The target is a bacterial protein containing a VOC (vicinal oxygen chelate) domain, and the binder is a nanobody. Residues are numbered sequentially along each chain, not by an antibody scheme.

Target sequence: MKLNGKLDYLELPATGGTLDSVKSFYSAAFSWSFTDYGPTYSAFAEGLDGGFQADAGEAPAKPLPVLYCENLEETLDAVESAGGTIVKPIFAFPGGRRFHFTDPAGNELAVWGY

Starting nanobody: QVQLQESGGGTVQPGGSLKLSCSAAPESGYIINAMGWFRQAPGQEREFVAGIRLEDGRTYYADSVKGRFTISRDNAMNAVYLQMNSVKAEDTAVYYCAAQVGPPGYSFGGGAEYWGQGTQVTVSS

Backbone model:
Amino acid sequence: MKLNGKLDYLELPATGGTLDSVKSFYSAAFSWSFTDYGPTYSAFAEGLDGGFQADAGEAPAKPLPVLYCENLEETLDAVESAGGTIVKPIFAFPGGRRFHFTDPAGNELAVWGY
Amino acid sequence: QVQLQESGGGTVQPGGSLKLSCSAAPESGYIINAMGWFRQAPGQEREFVAGIRLEDGRTYYADSVKGRFTISRDNAMNAVYLQMNSVKAEDTAVYYCAAQVGPPGYSFGGGAEYWGQGTQVTVSS
Repeated sequence: MKLNGKLDYLELPATGGTLDSVKSFYSAAFSWSFTDYGPTYSAFAEGLDGGFQADAGEAPAKPLPVLYCENLEETLDAVESAGGTIVKPIFAFPGGRRFHFTDPAGNELAVWGY
Repeated sequence: QVQLQESGGGTVQPGGSLKLSCSAAPESGYIINAMGWFRQAPGQEREFVAGIRLEDGRTYYADSVKGRFTISRDNAMNAVYLQMNSVKAEDTAVYYCAAQVGPPGYSFGGGAEYWGQGTQVTVSS
């Protein structure tokens, strides 16, 4: 069940041919299991749902925490009012909408919803 | 990889109706978790029209089409449809089917999105 304002997903980069290496690393060190979705994406559910994105055009530069919200426009306004900076405005994709922001310390996160 | 095939485009009069179809042919291991429709008019950027999550069937729409267009699915055939009612001149565009690949419940987008070649819809008197 997705909860307003809570962490929902973690996307990690695995570009430059590193996807198999990170899968092997987390399996060996932490006994993680993976499910592949095509050749460039591998997902895990190890306390928080997440995945490794290997497509250079789609991968984040750094680990990307993703929050869920019930009202994307209100949440965007709240982020700006609290001192965040919108770095990708709301855009749509087949499964929903999202935006990206940086917090006052410069960490980038995404927020998604409908 | 996922192959998408749109059909149903054509010419329709203002106030009329048209139904678009999109069938998906995913290769093994490519699990589609959402599908949708986007459109692009000449000289404009591609814009979202409607989407549907395949996990729970939840639908959502661009404000410009709410109440006029309906997205629906046929899970057995990996197909989605766009019923376009009360069409307007501004609905004239190439309509693209899109599919998102990822785990069920992965809804934040990005990454493995696949697109059809598009089908032309022209609204004219």

The site on the target comprised strands bearing Tyr9, Glu11, Tyr37, Val66, Phe93, Arg98 and Trp112, together with loop residues including Pro94, Gly95 and Tyr114. All structures and binding outcomes were computed, and none was measured. Each mutant was built on and compared with the incumbent, the best design up to that point.

## Mutant 1: Y60H

Binder Tyr60 in CDR2 hydrogen-bonded to the target backbone from Phe93 to Gly96 and packed against Pro94, Gly95, Gly96 and Tyr114. With histidine there, predicted affinity rose, and the mutant became the incumbent.

His60 gave up target Tyr114 but kept the bonds to Phe93 and Gly96. Binder Ile52 and Gln100 gained hydrogen bonds to the backbone of target Pro94 and Gly95, respectively. The smaller ring may have let this target turn settle more snugly.

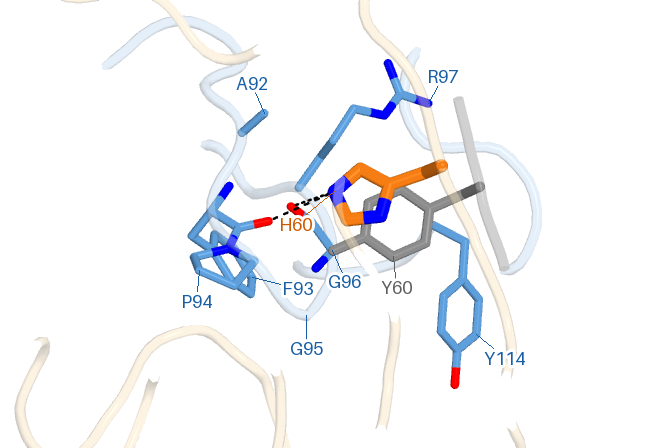
Y60H beside target Phe93 to Gly96 and Tyr114, with the old side chain gray, the new one orange and target residues blue. Dashes in these pictures mark polar contacts in a single prediction; the text counts only contacts that most of the models share.

## Mutant 2: M35I

Binder Met35 in CDR1 only grazed target Pro94. Isoleucine left predicted affinity essentially unchanged and was not retained. It was equally remote from the target, suggesting little direct role for this side chain.

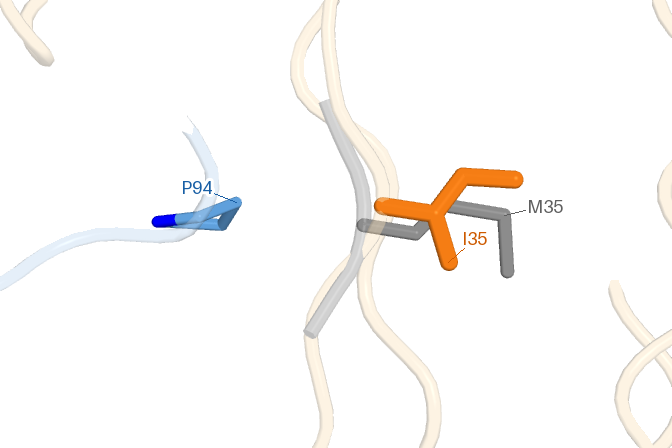
M35I with target Pro94.

## Mutant 3: G36M

Binder Gly36 lay at the fringe of contact with target Pro94. Predicted affinity fell sharply with methionine, and the incumbent stood. The complex could not be modelled reliably, possibly because a long side chain had no room here.

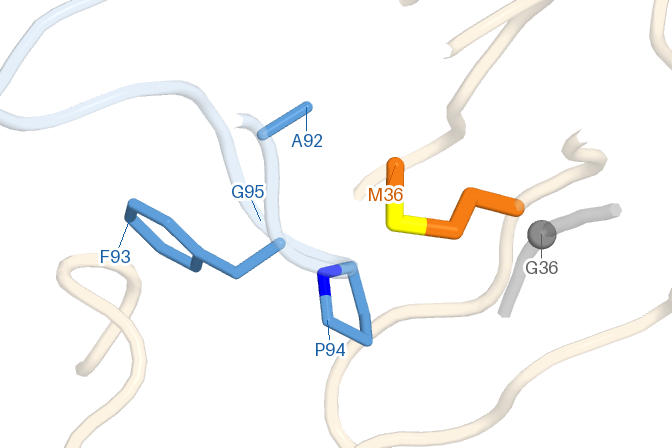
G36M with target Ala92 to Gly95.

## Mutant 4: F108L

Binder Phe108 in CDR3 packed against target Tyr9, Glu11 and Arg98, and its backbone hydrogen-bonded to Arg98. The leucine mutant drew level in the prediction and was set aside. Leu108 kept the Tyr9 contact and the backbone bond, so an aromatic ring appeared dispensable.

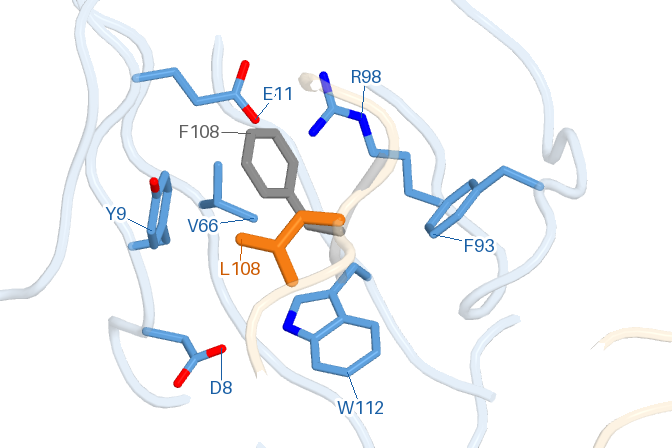
F108L with target Tyr9, Glu11, Arg98 and neighbors.

## Mutant 5: A34H

Binder Ala34 in CDR1 rested against target Pro94. The histidine mutant came out behind in the prediction and was dropped.

His34 additionally reached target Gly95, but the hydrogen bonds from binder Ile52 to target Pro94 and from binder His60 to target Phe93 disappeared. The extra bulk probably nudged the turn out of position.

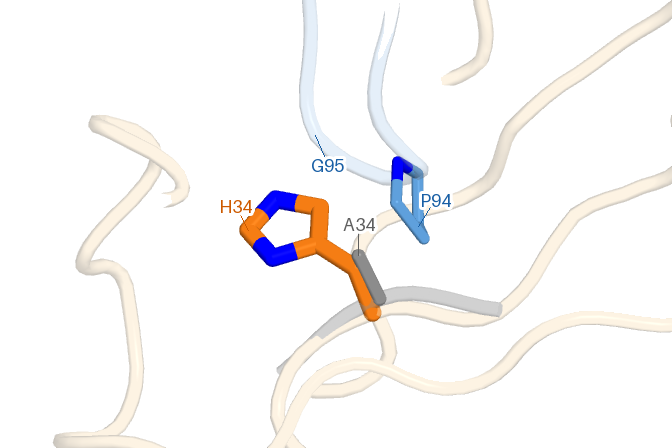
A34H with target Pro94 and Gly95.

## Mutant 6: H60F/S107T/F108I/G110R

In the binder, His60 held the target turn, Ser107 touched target Gly95, Phe108 contacted target Tyr9, Glu11 and Arg98, and Gly110 made almost no contact. Predicted affinity held steady, leaving the incumbent in place.

Phe60 still packed on the turn but could not hydrogen-bond to it. Thr107 moved to target Phe93, Ile108 shifted to target Tyr41 and Gln53, and Arg110 bonded to target Glu58 and Ala92. These gains may have offset the losses, though individual effects could not be separated.

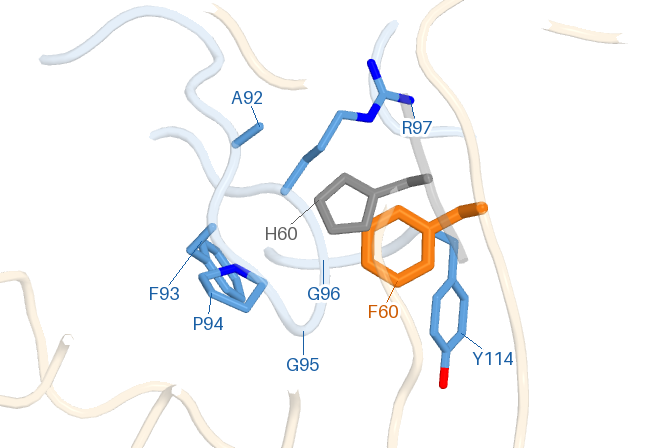
H60F with target Ala92 to Arg97 and Tyr114.

## Mutant 7: I31T/H60Y/Q100L/G110R

Binder Ile31 packed on target Tyr37, and binder His60 bonded to the turn. Binder Gln100 contacted target Phe93, Pro94 and Gly95, while binder Gly110 was barely engaged. The combination came out far behind in the prediction and was discarded.

Thr31 largely lost target Tyr37, Leu100 could not bond to target Gly95, and Arg110 lay against target Glu58. With Tyr60 restored, the backbone bond from binder Ile52 to target Pro94 was again absent. The reversion plausibly explained part of the decline, and the loss of hydrophobic contact at position 31 may have added to it.

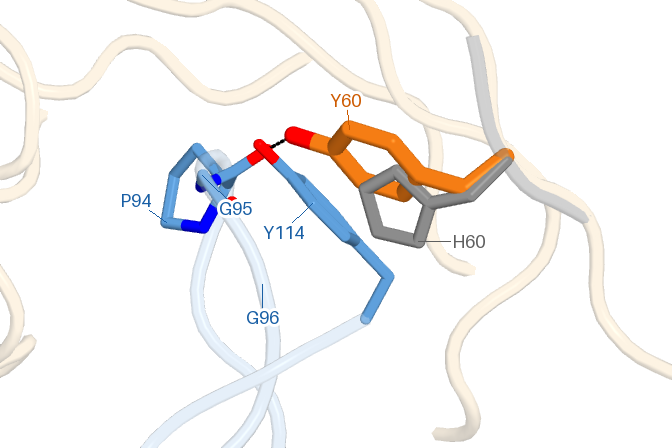
H60Y with target Pro94, Gly95, Gly96 and Tyr114, the old binder superposed on the new pose.

## Mutant 8: R58K

Binder Arg58 in CDR2 lay against target Tyr114. Lysine made no appreciable difference to predicted affinity and was not adopted. It kept the same contact, which evidently did not require a guanidinium group.

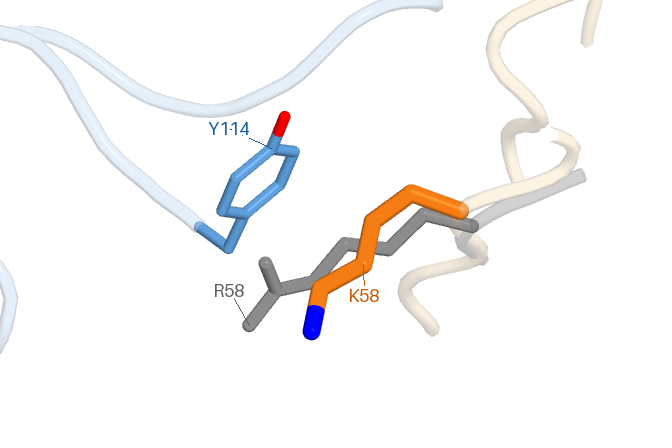
R58K with target Tyr114.

## Mutant 9: I52R

Binder Ile52 formed a backbone-to-backbone hydrogen bond with target Pro94. The arginine mutant tied in the prediction, so isoleucine stayed. The bond persisted, as is reasonable for an interaction made by the main chain.

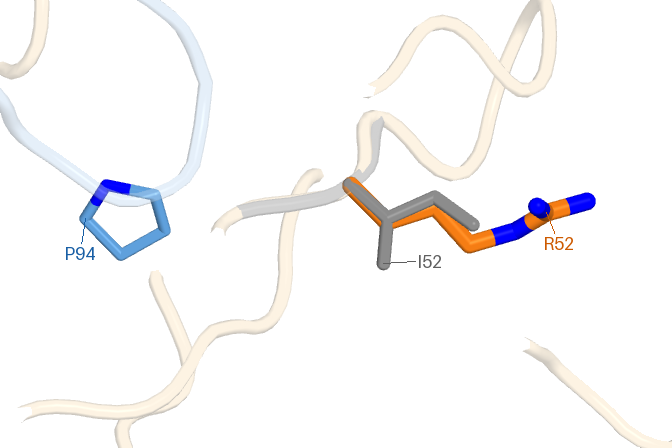
I52R with target Pro94.

## Mutant 10: R58W

Binder Arg58, which packed on target Tyr114, was next replaced by tryptophan. Predicted affinity was about the same, and the incumbent remained.

Trp58 covered target Gly96 as well as Tyr114, but binder His60 lost its packing on target Pro94 and Gly95. The large ring seemed to redistribute contacts without a net benefit.

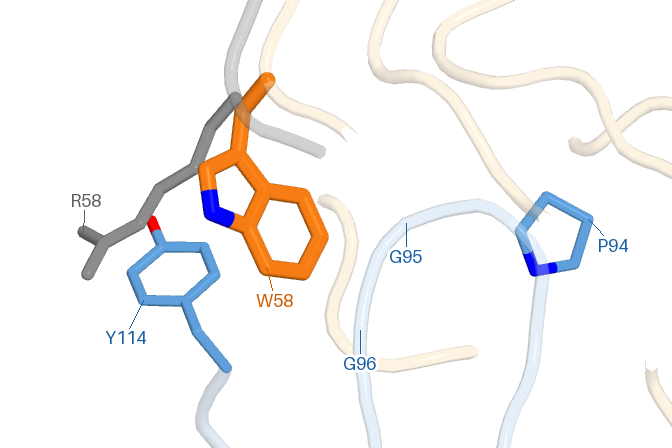
R58W with target Pro94, Gly95, Gly96 and Tyr114.

## Mutant 11: G36L

Binder Gly36, scarcely in contact with target Pro94, was changed to leucine. The mutant fell far behind in the prediction and was rejected. As with methionine, no dependable pose emerged, suggesting that bulk here disturbed either the nanobody's own packing or its fit to the turn.

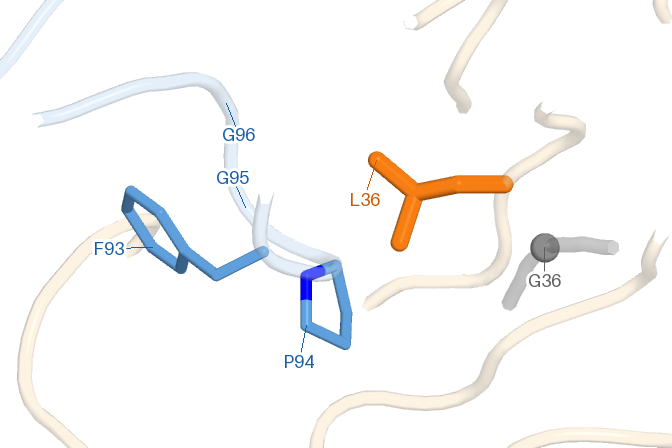
G36L with target Phe93 to Gly96.

## Mutant 12: G102A

Binder Gly102 in CDR3 only brushed target Tyr37. Alanine lowered predicted affinity and was not kept.

Ala102 was similarly peripheral, while binder His60 lost packing on target Pro94 and binder Gln100 on target Phe93. Local contacts did not explain the result, but glycine may permit a loop conformation that alanine disfavors.

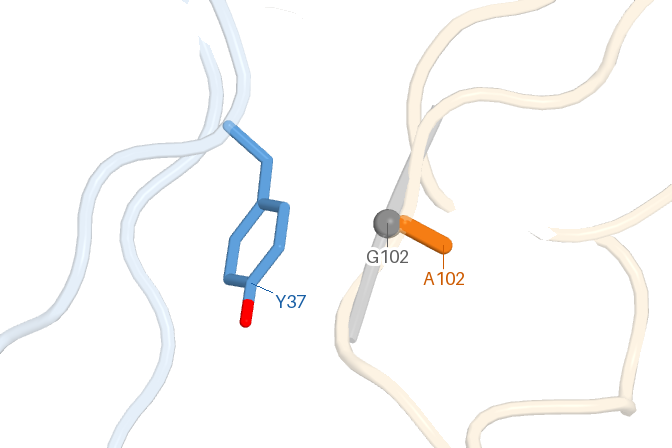
G102A with target Tyr37.

## Mutant 13: S107P

Binder Ser107 in CDR3 touched target Gly95. Proline raised predicted affinity, and this mutant became the incumbent.

Pro107 packed against target Tyr9, Val66 and Trp112, and its backbone accepted a hydrogen bond from target Arg98. Its nonpolar ring probably suited this hydrophobic patch and may also have stiffened the loop.

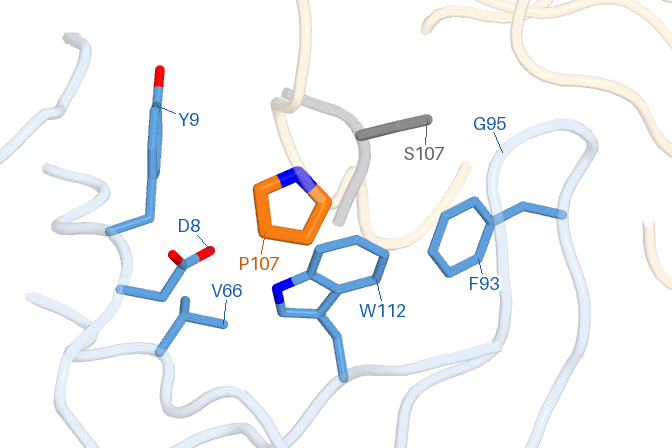
S107P with target Tyr9, Val66, Gly95, Trp112 and neighbors.

## Mutant 14: F108L

With Pro107 in place, binder Phe108 only skimmed target Phe93 and Arg98. Leucine produced no clear change in predicted affinity and was not carried forward. Leu108 packed on target Tyr9, Glu11 and Trp112 and bonded through its backbone to Arg98, so added contacts alone did not ensure a better prediction.

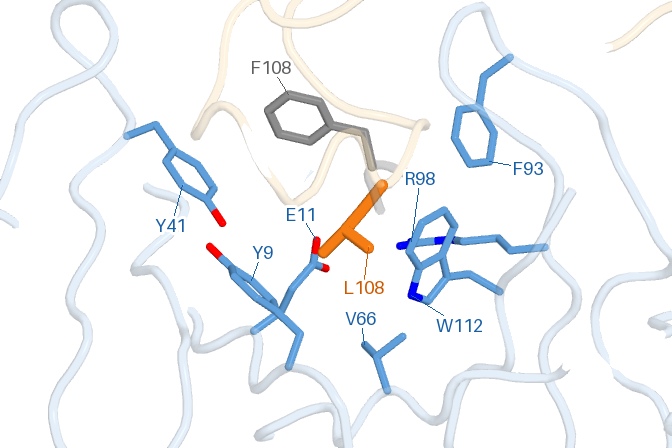
F108L with target Tyr9, Glu11, Phe93, Arg98, Trp112 and neighbors.

## Mutant 15: Q100L/P107L/F108Q/G110H

Binder Gln100 packed on target Pro94, binder Pro107 occupied the hydrophobic patch, and binder Phe108 and Gly110 were marginal. Predicted affinity dropped steeply, and the set was discarded.

Leu100 drew away from target Pro94, and His110 met target Phe91. Leu107 shifted toward target Gly95, leaving Gln108 against target Tyr9, Val66 and Trp112. Putting a polar side chain where proline had sat may have been costly, although no substitution was isolated.

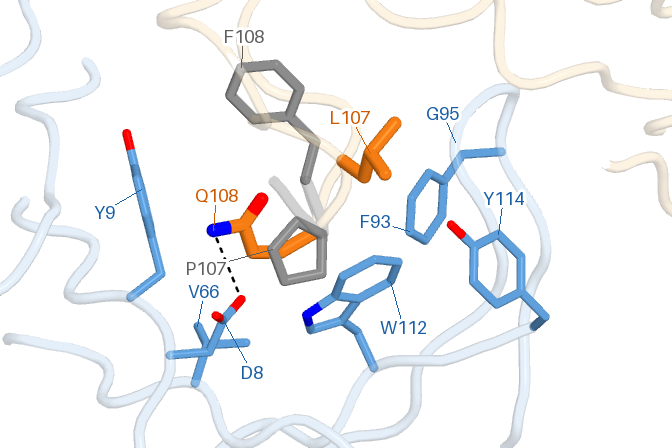
F108Q and P107L with target Tyr9, Val66, Gly95, Trp112 and neighbors, the old binder superposed on the new pose.

## Mutant 16: G36D/G51L/P107R/G110M

Binder Gly36 and Gly51 barely reached target Pro94, binder Pro107 filled the patch, and binder Gly110 lay loosely near target Glu58 and Phe91. This mutant trailed by a wide margin in the prediction and was rejected.

No reliable complex was obtained. The earlier substitutions of Gly36 made that position a likely contributor, but the other changes, including a charge in place of Pro107, could also have mattered.

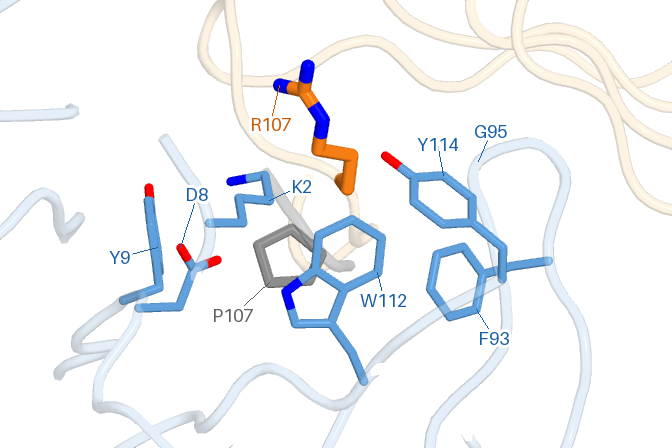
P107R with target Tyr9, Gly95, Trp112 and neighbors, the mutant superposed on the earlier design's pose.

## Mutant 17: R53Y/G102N/P104R/G111Y

Binder Arg53 packed on target Gly95 and Tyr114 and hydrogen-bonded to the latter. Binder Gly102 and Pro104 grazed target Tyr37, and binder Gly111 grazed target Glu58. Predicted affinity fell heavily, so the incumbent stood.

Tyr53 made no stable contact, Asn102 and Tyr111 remained peripheral, and Arg104 brought a positive charge close to target Lys2. CDR1 also lost contacts with target Tyr37 to Pro39. Repulsion and lost anchoring may both have contributed.

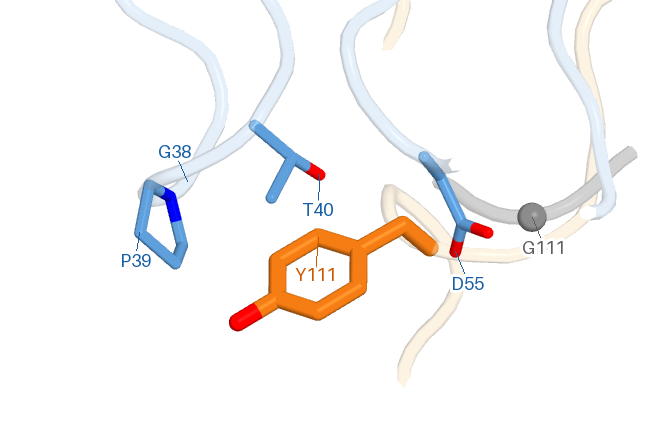
G111Y with target Gly38, Pro39, Thr40 and Asp55, the old binder superposed on the new pose.

## Mutant 18: Q100L/Y106F/F108L/G111P

Binder Gln100 packed on target Pro94, while binder Tyr106 packed on target Tyr9 and Tyr41 and hydrogen-bonded to Glu11. Binder Phe108 and Gly111 hardly engaged the target. The mutant came out ahead in the prediction and became the incumbent.

Leu100 contacted target Phe93 and Pro94, and Phe106 kept its aromatic partners without the hydrogen bond. Leu108 packed against target Tyr9, Glu11, Leu64, Val66 and Arg98. Pro111 stayed peripheral, and the backbone of binder Gly109 gained a bond to target Arg98. Broader nonpolar packing was a plausible cause, but F108L alone had been neutral and Q100L had appeared in unfavorable combinations, so no single substitution could be credited.

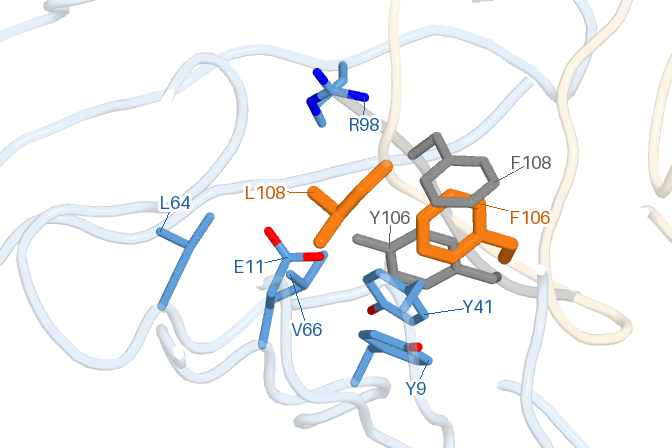
F108L and Y106F with target Tyr9, Glu11, Tyr41, Leu64, Val66 and Arg98.

## Overall design and target preferences

Mutant 18 was the best design overall. It carried Y60H/Q100L/Y106F/S107P/F108L/G111P, had a confidently modelled interface, and far exceeded the starting nanobody in predicted affinity.

Final nanobody: QVQLQESGGGTVQPGGSLKLSCSAAPESGYIINAMGWFRQAPGQEREFVAGIRLEDGRTHYADSVKGRFTISRDNAMNAVYLQMNSVKAEDTAVYYCAALVGPPGFPLGGPAEYWGQGTQVTVSS

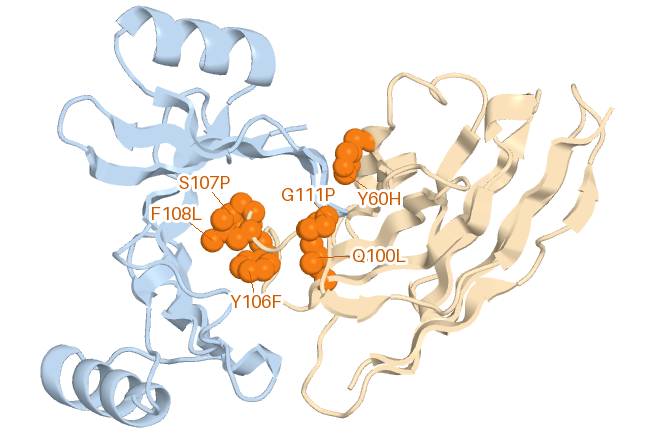
The final complex, with the target pale blue, the binder pale orange and side chains that differ from the start as orange spheres.

The predictions favored a close fit around the target's Phe93 to Gly96 turn, with binder His60 and the backbone of binder residue 52 supplying hydrogen bonds and a small residue at binder position 34. On the target patch around Tyr9, Val66 and Trp112, they favored nonpolar CDR3 side chains, most clearly Pro107, flanked by an aromatic residue at 106 and leucine or phenylalanine at 108, with backbone bonds to target Arg98. Binder Ile31 against target Tyr37 and binder Arg53 against target Tyr114 persisted, although neither was tested alone.

Binder positions 35, 52 and 58 tolerated the substitutions tried without gain. The predictions disfavored bulk at binder positions 34 and 36 and replacement of binder Gly102. Less certainly, since the evidence came from combinations, they argued against polar or charged side chains on the hydrophobic patch and positive charge near target Lys2.